Engineer: What is the target, and where does the binder sit?

Analyst: It is L-fucose mutarotase from Alphaproteobacteria, possibly just one domain of the protein. The site is mostly helical and mixes hydrophobic side chains with charged ones. All structures and binding effects here are predicted by computer rather than measured in a laboratory.

Engineer: The target sequence is: MTRRLVLALDLVSDAALIADYENLHRPGGVWPEVLDHIRASGVVEMQIWRVDDRMVMVAEVTDDYPRPTPAAQDEAVSRWETLMWRFQKALPAAQAGEKWRPMQPIFDLSQHEPLAGGME

The starting design, a 90-residue minibinder, is: MKKEKLAKLRERAIEIAEAQIEFYREELGEKSTFAQFAKEDRKALKEGDDEEIVEAAKHVNAMAYLSDDFMKGNPELIKAFEKAVKEFKK

A model of the two together, with the target as the first chain:
């Protein structure tokens, strides 16, 4: 069984930095050890979306997420995260060291019944 | 923190940062964001206190693996820097 996570994070508001950030995330751009780490932690699917300097991550994760990951991945992941922080900007209300912040669901159409059609 | 190990880390990180500046200037132009990152790192390595030097070395380390072409063009610098990083972490 999986569950959906939705998280937000900003980018430094600089067009050249944003362009380089996106280029680093193209197919073949993310380091294999980082991809392995993401999957090993229990992430089944993940997408990142952007508008201006605002990002949203949508992920499907296993119920036991986050899982422990092999220590062999630690160095590459640390390097990648250090590089990413040069492009990323913490949300205004983020606590120290907080990157991606969970978003709260506020509306789900599937929880609302269609109104009965009436000609009466 | 060992003073000798930090001095070696600083020396090797400056060498990498200087190579990064030239590499990204040639590949992407004078206003390259990666060249500017490397310039900021070099400045912090040359002028910073011990904590600033450690932090700048982490930035240099992270960016050293960004480009396969950089690594292939600078194999001896990368090897020496990796050794200094390992020794500093012990």
């Amino acid at each position: 069984m999986t569950r959906r996570l939705v998280l937000a994070l900003d980018l430094v508001s600089d067009a050249a930095l944003i362009a380089d950030y996106e280029n680093l995330h193209r197919p073949g751009g993310v380091w294999p050890e980082v991809l392995d780490h993401i999957r090993a932690s229990g992430v089944v699917e993940m997408q990142i979306w952007r508008v201006d300097d605002r990002m949203v991550m949508v992920a499907e994760v296993t119920d036991d997420y986050p899982r422990p990951t092999p220590a062999a991945q630690d160095e590459a992941v640390s390097r990648w995260e250090t590089l990413m922080w040069r492009f990323q900007k913490a949300l205004p209300a983020a606590q120290a060291g907080e990157k991606w912040r969970p978003m709260q669901p506020i509306f789900d159409l599937s929880q609302h019944e269609p109104l009965a059609g009436g000609m009466e | 923190m060992k003073k000798e190990k930090l001095a070696k880390l600083r020396e090797r990180a400056i060498e990498i940062a200087e190579a990064q500046i030239e590499f990204y200037r040639e590949e992407l132009g004078e206003k390259s964001t990666f060249a500017q990152f490397a310039k900021e790192d070099r400045k912090a390595l040359k002028e910073g206190d011990d904590e600033e030097i450690v932090e700048a070395a982490k930035h240099v380390n992270a960016m050293a693996y960004l480009s396969d072409d950089f690594m292939k063009g600078n194999p001896e610098l990368i090897k020496a820097f990796e050794k200094a990083v390992k020794e500093f972490k012990k």

How do they meet?

Analyst: Binder helix 2 lies against the target's Leu17, Asp20, Arg86 and Phe87. Binder helix 3 meets the target's Arg79, Thr82, Leu83 and Arg86, plus Trp31 in a loop. Each trial is compared with the parent sequence, meaning the best design so far.

Engineer: Take H59Y. Binder His59, in helix 3, rests against target Arg86. What happens?

Analyst: The predicted effect is positive, and H59Y enters the parent sequence. Tyr59 keeps the Arg86 contact and also reaches target Thr82. Its larger ring probably covers more of this helix surface, and aromatic faces generally pair well with arginine.

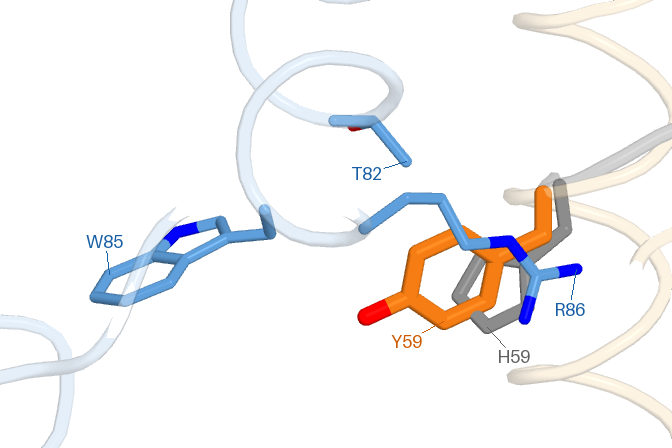
Close-up of H59Y with target Thr82, Trp85 and Arg86, showing the old side chain in gray, the new one in orange and target residues in blue. Each close-up shows one of several predicted models, with close polar atoms joined by dashes; some don't hold up in repeat predictions, and the text doesn't count them.

Engineer: Binder Asp41, in helix 2, forms a salt bridge with target Arg86. What about D41E?

Analyst: It has a strongly negative predicted effect. Glu41 still makes the bridge, but binder Thr33 loses contact with target Ala16. Accommodating the extra methylene may shift the helix, though the contacts hardly explain so large a penalty.

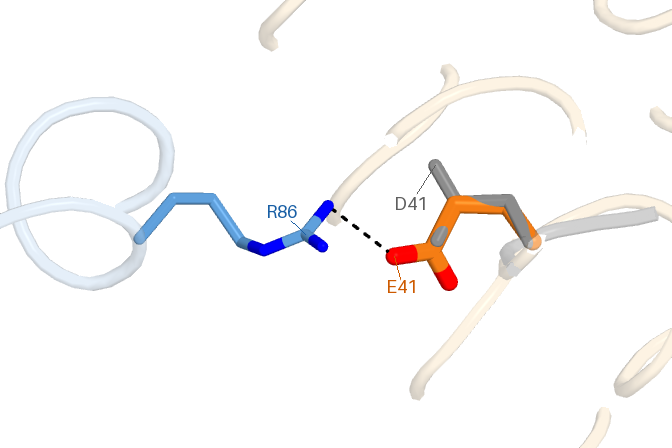
Close-up of D41E with target Arg86.

Engineer: Binder Ala62, in helix 3, nestles against target Arg79, Thr82 and Leu83. How does A62L fare?

Analyst: The predicted effect is negative, and large. No reliable bound arrangement emerges, so there are no new contacts to read. Leucine is probably too bulky for a spot where the helices come close together.

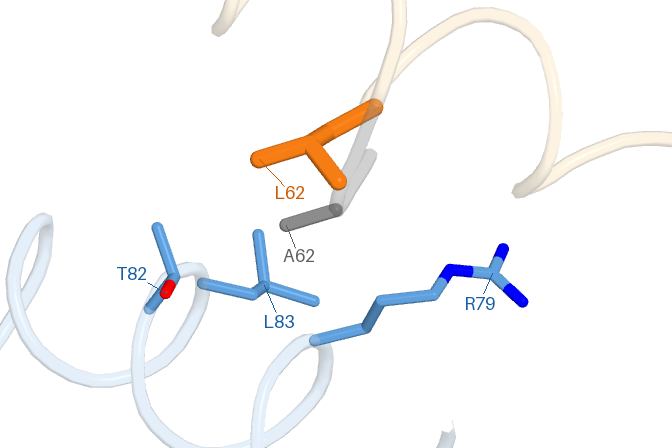
Close-up of A62L with target Arg79, Thr82 and Leu83.

Engineer: And A62G, removing the methyl group that meets those same residues?

Analyst: Here too the predicted effect is strongly negative. Gly62 only grazes target Trp31, Arg79 and Leu83, and the salt bridge from binder Glu40 to target Arg86 disappears. The methyl seems to fill a small space, and glycine also tends to weaken helices.

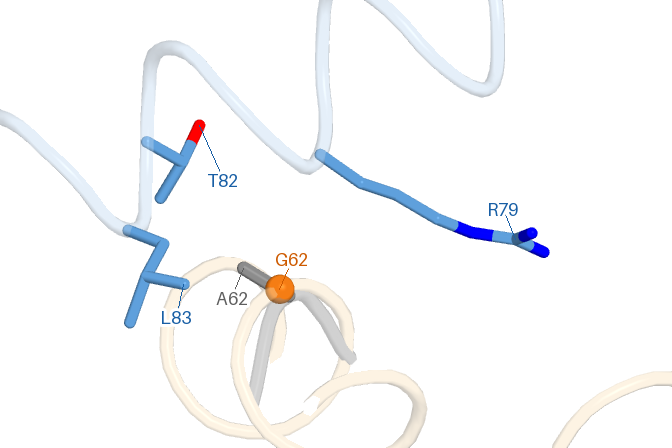
Close-up of A62G with target Arg79, Thr82 and Leu83.

Engineer: Binder Lys83, in helix 5, has no lasting contact with the target. What does K83D do?

Analyst: The predicted effect is neutral, and the parent sequence stays. Asp83 also remains clear of the target, which probably explains the tolerance. Binder Glu40 loses its bridge to target Arg86 here as well, so that loss alone need not be costly.

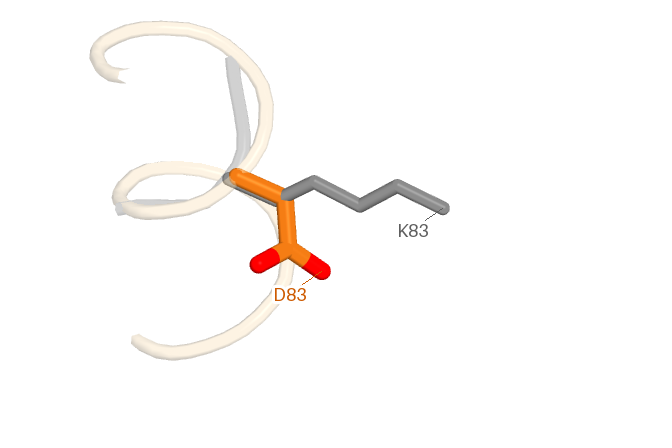
Close-up of K83D, with no target residue near enough to be drawn.

Engineer: Binder Thr33, in helix 2, touches target Ala16 and Leu17 and hydrogen-bonds to Asp20. What comes of T33Y?

Analyst: A large negative effect is predicted. Tyr33 still touches Ala16 and Leu17, and now contacts and hydrogen-bonds to target Asp14. However, the Asp20 bond is gone, and binder Phe37 parts from target Phe87. The long ring appears to gain an outlying contact at the expense of central ones.

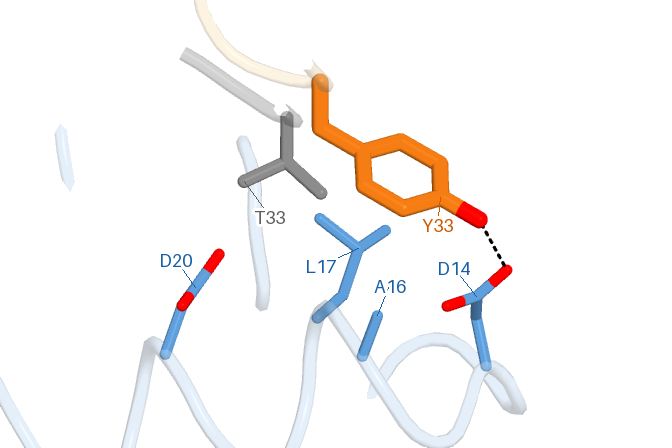
Close-up of T33Y with target Asp14, Ala16, Leu17 and Asp20.

Engineer: Binder Tyr59 lies across target Thr82 and Arg86. How about Y59D?

Analyst: Its predicted effect is negative. Asp59 touches Arg86 and forms a salt bridge with it, but no longer reaches Thr82. With binder Glu40 and Asp41 already near that arginine, another acid probably offers less than the ring's coverage.

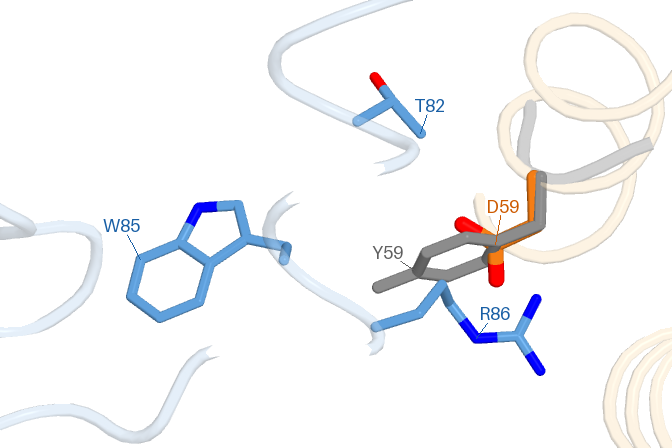
Close-up of Y59D with target Thr82, Trp85 and Arg86.

Engineer: Binder Phe37, in helix 2, sits among target Leu17, Arg86 and Phe87. What follows from F37H?

Analyst: The predicted effect is strongly negative, and the binder's placement becomes uncertain. Histidine is smaller and more polar, so it is likely a poor partner for the hydrophobic leucine and phenylalanine.

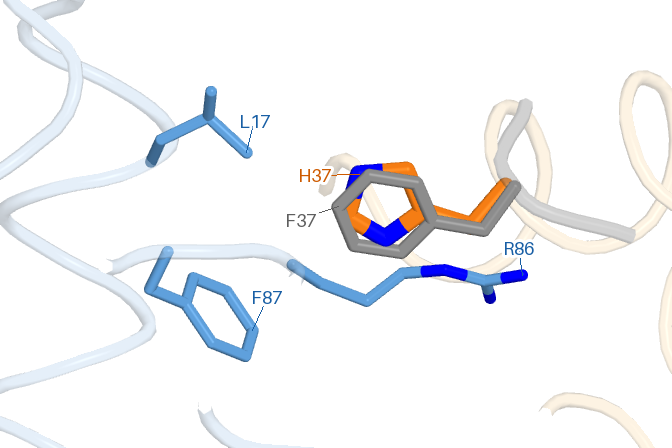
Close-up of F37H with target Leu17, Arg86 and Phe87.

Engineer: What about T33L, replacing the binder threonine that meets target Ala16 and Leu17 and bonds to Asp20?

Analyst: That substitution has a large negative predicted effect, with no dependable model of the complex. Leucine cannot hydrogen-bond through its side chain. Together with the tyrosine result, this suggests the position needs a compact polar group within reach of Asp20.

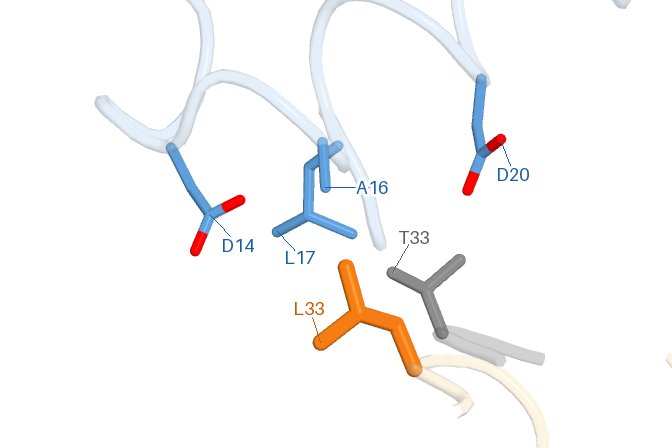
Close-up of T33L with target Asp14, Ala16, Leu17 and Asp20.

Engineer: Y59S puts a small hydroxyl side chain where the binder's ring covers target Thr82 and Arg86. What is the result?

Analyst: The effect is predicted to be negative. Ser59 hydrogen-bonds to Arg86, but the ring's packing is lost, as is the contact between binder Thr33 and target Ala16. As with aspartate, a polar link seems not to repay the lost surface.

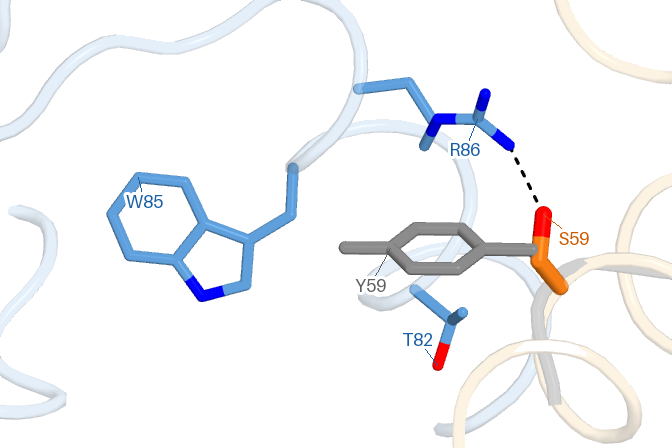
Close-up of Y59S with target Thr82, Trp85 and Arg86.

Engineer: How does A62V do, at the binder alanine beside target Arg79, Thr82 and Leu83?

Analyst: Its predicted effect is strongly negative, and the binder cannot be placed with confidence. Valine branches right next to the backbone, which likely crowds this spot and also suits a helix less well than alanine.

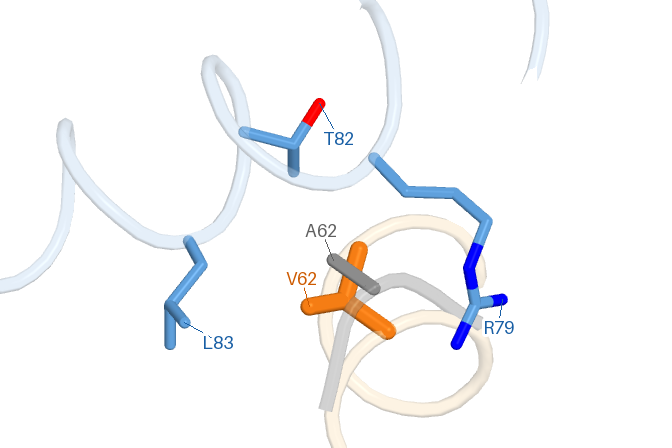
Close-up of A62V with target Arg79, Thr82 and Leu83.

Engineer: Binder Phe34, in helix 2, leans on target Asp20 and Phe87. What does F34Y change?

Analyst: The predicted effect is negative. Tyr34 keeps both contacts but gains no hydrogen bond, and the bridge from binder Glu40 to target Arg86 drops out. An unpaired hydroxyl may be the cost, though the contacts leave the cause unclear.

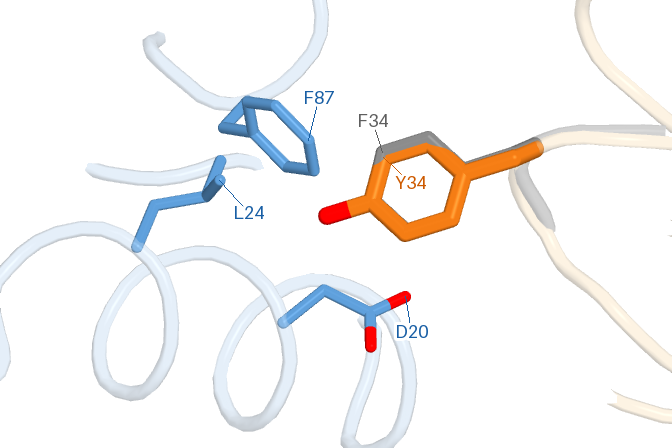
Close-up of F34Y with target Asp20, Leu24 and Phe87.

Engineer: Binder Leu66, in helix 3, lightly brushes target Leu24, Trp31 and Leu83. And L66F?

Analyst: A negative effect is predicted. Phe66 sits more firmly against Leu24 and Leu83, but binder Phe34 loses contact with target Asp20. The ring may improve its own fit while displacing another part of the interface.

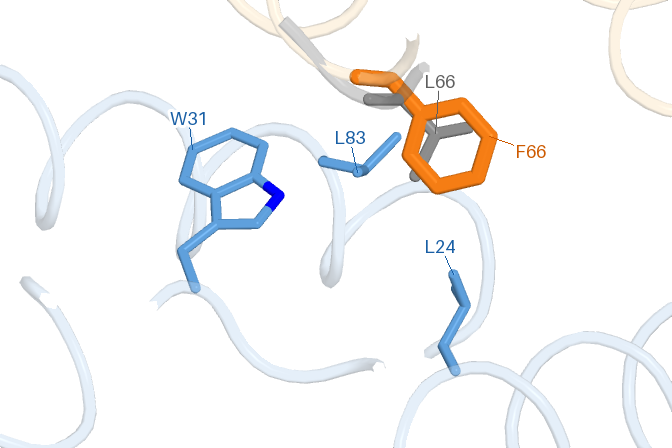
Close-up of L66F with target Leu24, Trp31 and Leu83.

Engineer: F37Y adds a hydroxyl to the binder ring that contacts target Leu17, Arg86 and Phe87. How does it come out?

Analyst: The predicted effect is negative, by a wide margin. Tyr37 keeps those contacts and adds a hydrogen bond to target Asp20. Yet binder Thr33 loses target Ala16 and Leu17, and binder Phe34 loses target Phe87. Making room for the hydroxyl probably pushes those neighbours away.

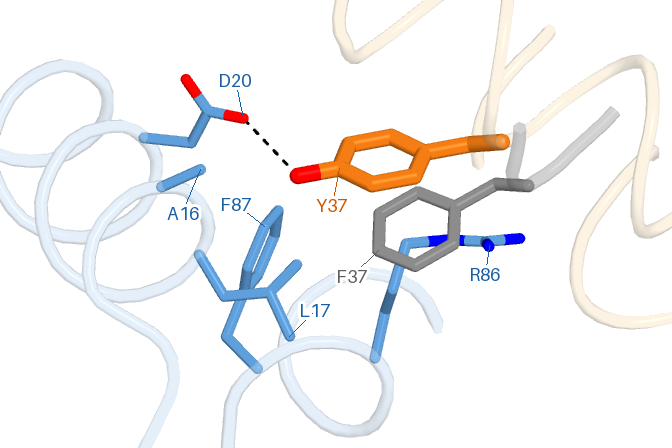
Close-up of F37Y with target Ala16, Leu17, Asp20, Arg86 and Phe87.

Engineer: Binder Lys58, in helix 3, just skims target Thr82. What is the effect of K58D?

Analyst: It is predicted to be neutral, so the substitution is not kept. Asp58 makes the same faint contact. The position seems too peripheral for its charge to matter much.

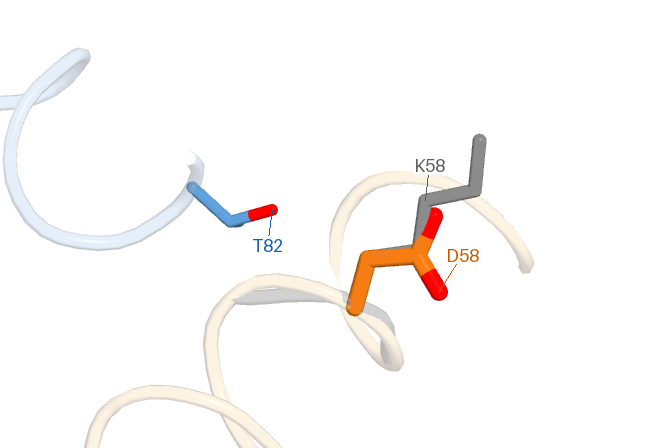
Close-up of K58D with target Thr82.

Engineer: What about A62K, where the binder's methyl meets target Arg79, Thr82 and Leu83?

Analyst: The predicted effect is negative. The binder adopts a different pose, in which Lys62 touches target Trp31 and forms a salt bridge with target Glu33. Lysine presumably cannot fit the original space, and its new partners may explain why it suffers less than leucine or valine.

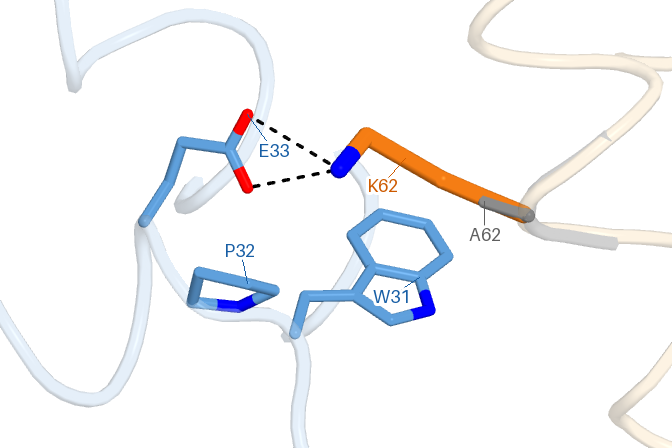
Close-up of A62K, with the two designs superimposed, showing target Trp31, Pro32 and Glu33.

Engineer: Binder Lys89, in helix 5, has a glancing contact with target Glu75. What does K89P do?

Analyst: The predicted effect is essentially nil, and the parent sequence stands. Pro89 has no persistent target contact, and binder Tyr65 loses a hydrogen bond to target Arg79. Proline disrupts helices, but so near the chain's end there is probably little to disrupt.

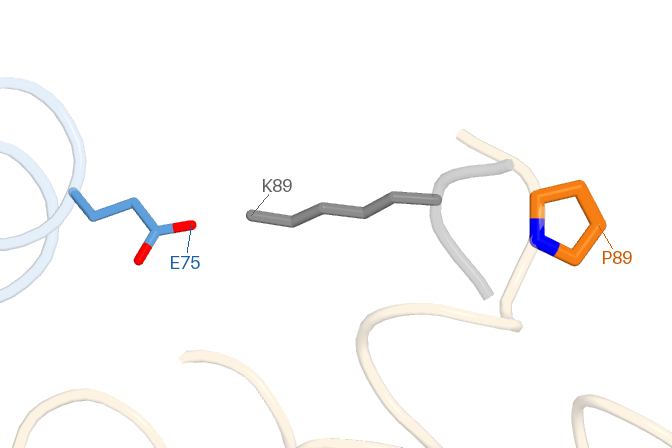
Close-up of K89P with target Glu75.

Engineer: Consider T33N. Binder Thr33 contacts target Ala16 and Leu17 and hydrogen-bonds to Asp20. How does asparagine compare?

Analyst: Its predicted effect is positive, and T33N joins H59Y in the parent sequence. Asn33 keeps the Leu17 contact and the Asp20 bond, and adds a hydrogen bond to the backbone of Ala16. Binder Phe34 also gains contact with target Leu24. The compact amide seems able to engage both polar partners, which neither tyrosine nor leucine offers.

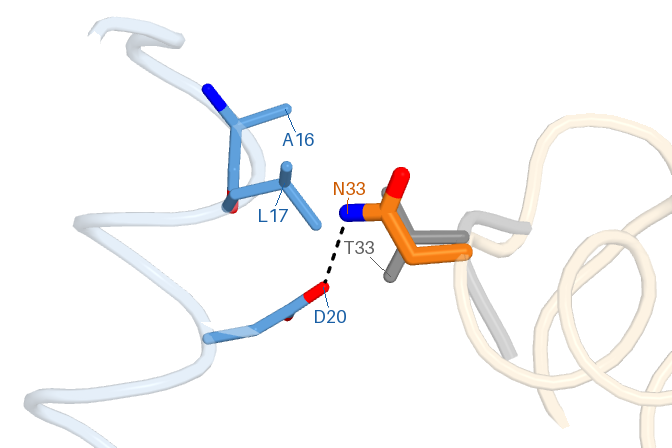
Close-up of T33N with target Ala16, Leu17 and Asp20.

Engineer: And F37V, at the binder phenylalanine lying against target Leu17, Arg86 and Phe87?

Analyst: A strongly negative effect is predicted, and no trustworthy binding mode appears. Valine is hydrophobic but probably too short to span those residues. With histidine and tyrosine, this points to a need for both phenylalanine's shape and its nonpolar character.

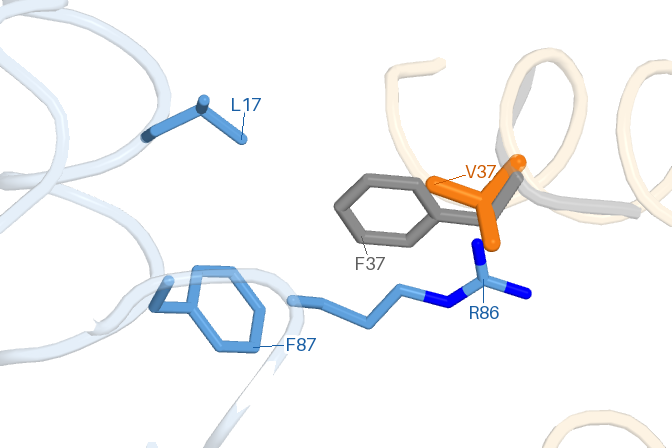
Close-up of F37V, with the two designs superimposed, showing target Leu17, Arg86 and Phe87.

Engineer: Which design is best overall?

Analyst: The one carrying H59Y/T33N. Its predicted gain over the start is large, and its interface is modelled with confidence. Its sequence is: MKKEKLAKLRERAIEIAEAQIEFYREELGEKSNFAQFAKEDRKALKEGDDEEIVEAAKYVNAMAYLSDDFMKGNPELIKAFEKAVKEFKK

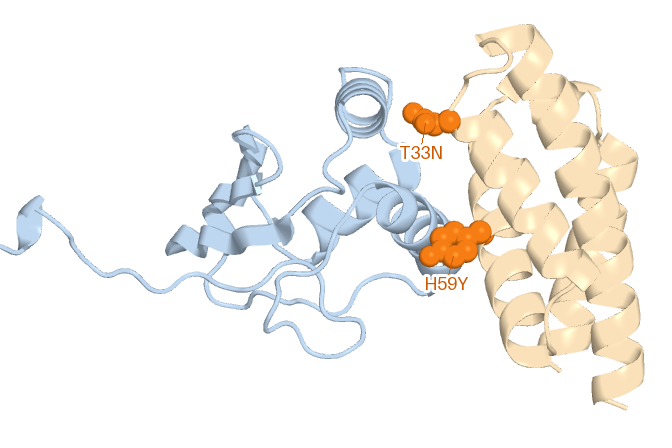
The whole final complex, with the target in pale blue, the binder in pale orange and the side chains that differ from the start as orange spheres.

Engineer: So what does this target want from a binder?

Analyst: On binder helix 2, the predictions favor a compact polar residue at 33, with asparagine best among those tried, bonding to target Asp20 and the Ala16 backbone. They favor phenylalanine at 34 and 37, which together cover target Leu17, Leu24 and Phe87. Binder Glu40 and Asp41 pair with target Arg86, and the shorter acid is preferred at 41.

On binder helix 3, they favor tyrosine at 59, across target Thr82 and Arg86, and alanine at 62, against target Arg79, Thr82 and Leu83. Leucine is preferred to phenylalanine at 66, beside target Leu83. Binder Asn61 and Tyr65 hydrogen-bond to target Arg79, Tyr65 also touches target Trp31, and binder Met63 meets target Leu83, though those positions are untested. Binder positions 58, 83 and 89 tolerate the changes tried.

The predictions argue against growing or shrinking binder Ala62, replacing either interface phenylalanine in helix 2, putting bulky groups at 33, or trading the ring at 59 for a small polar side chain. They favor new hydrogen bonds that leave the surrounding packing intact over those that come at its expense.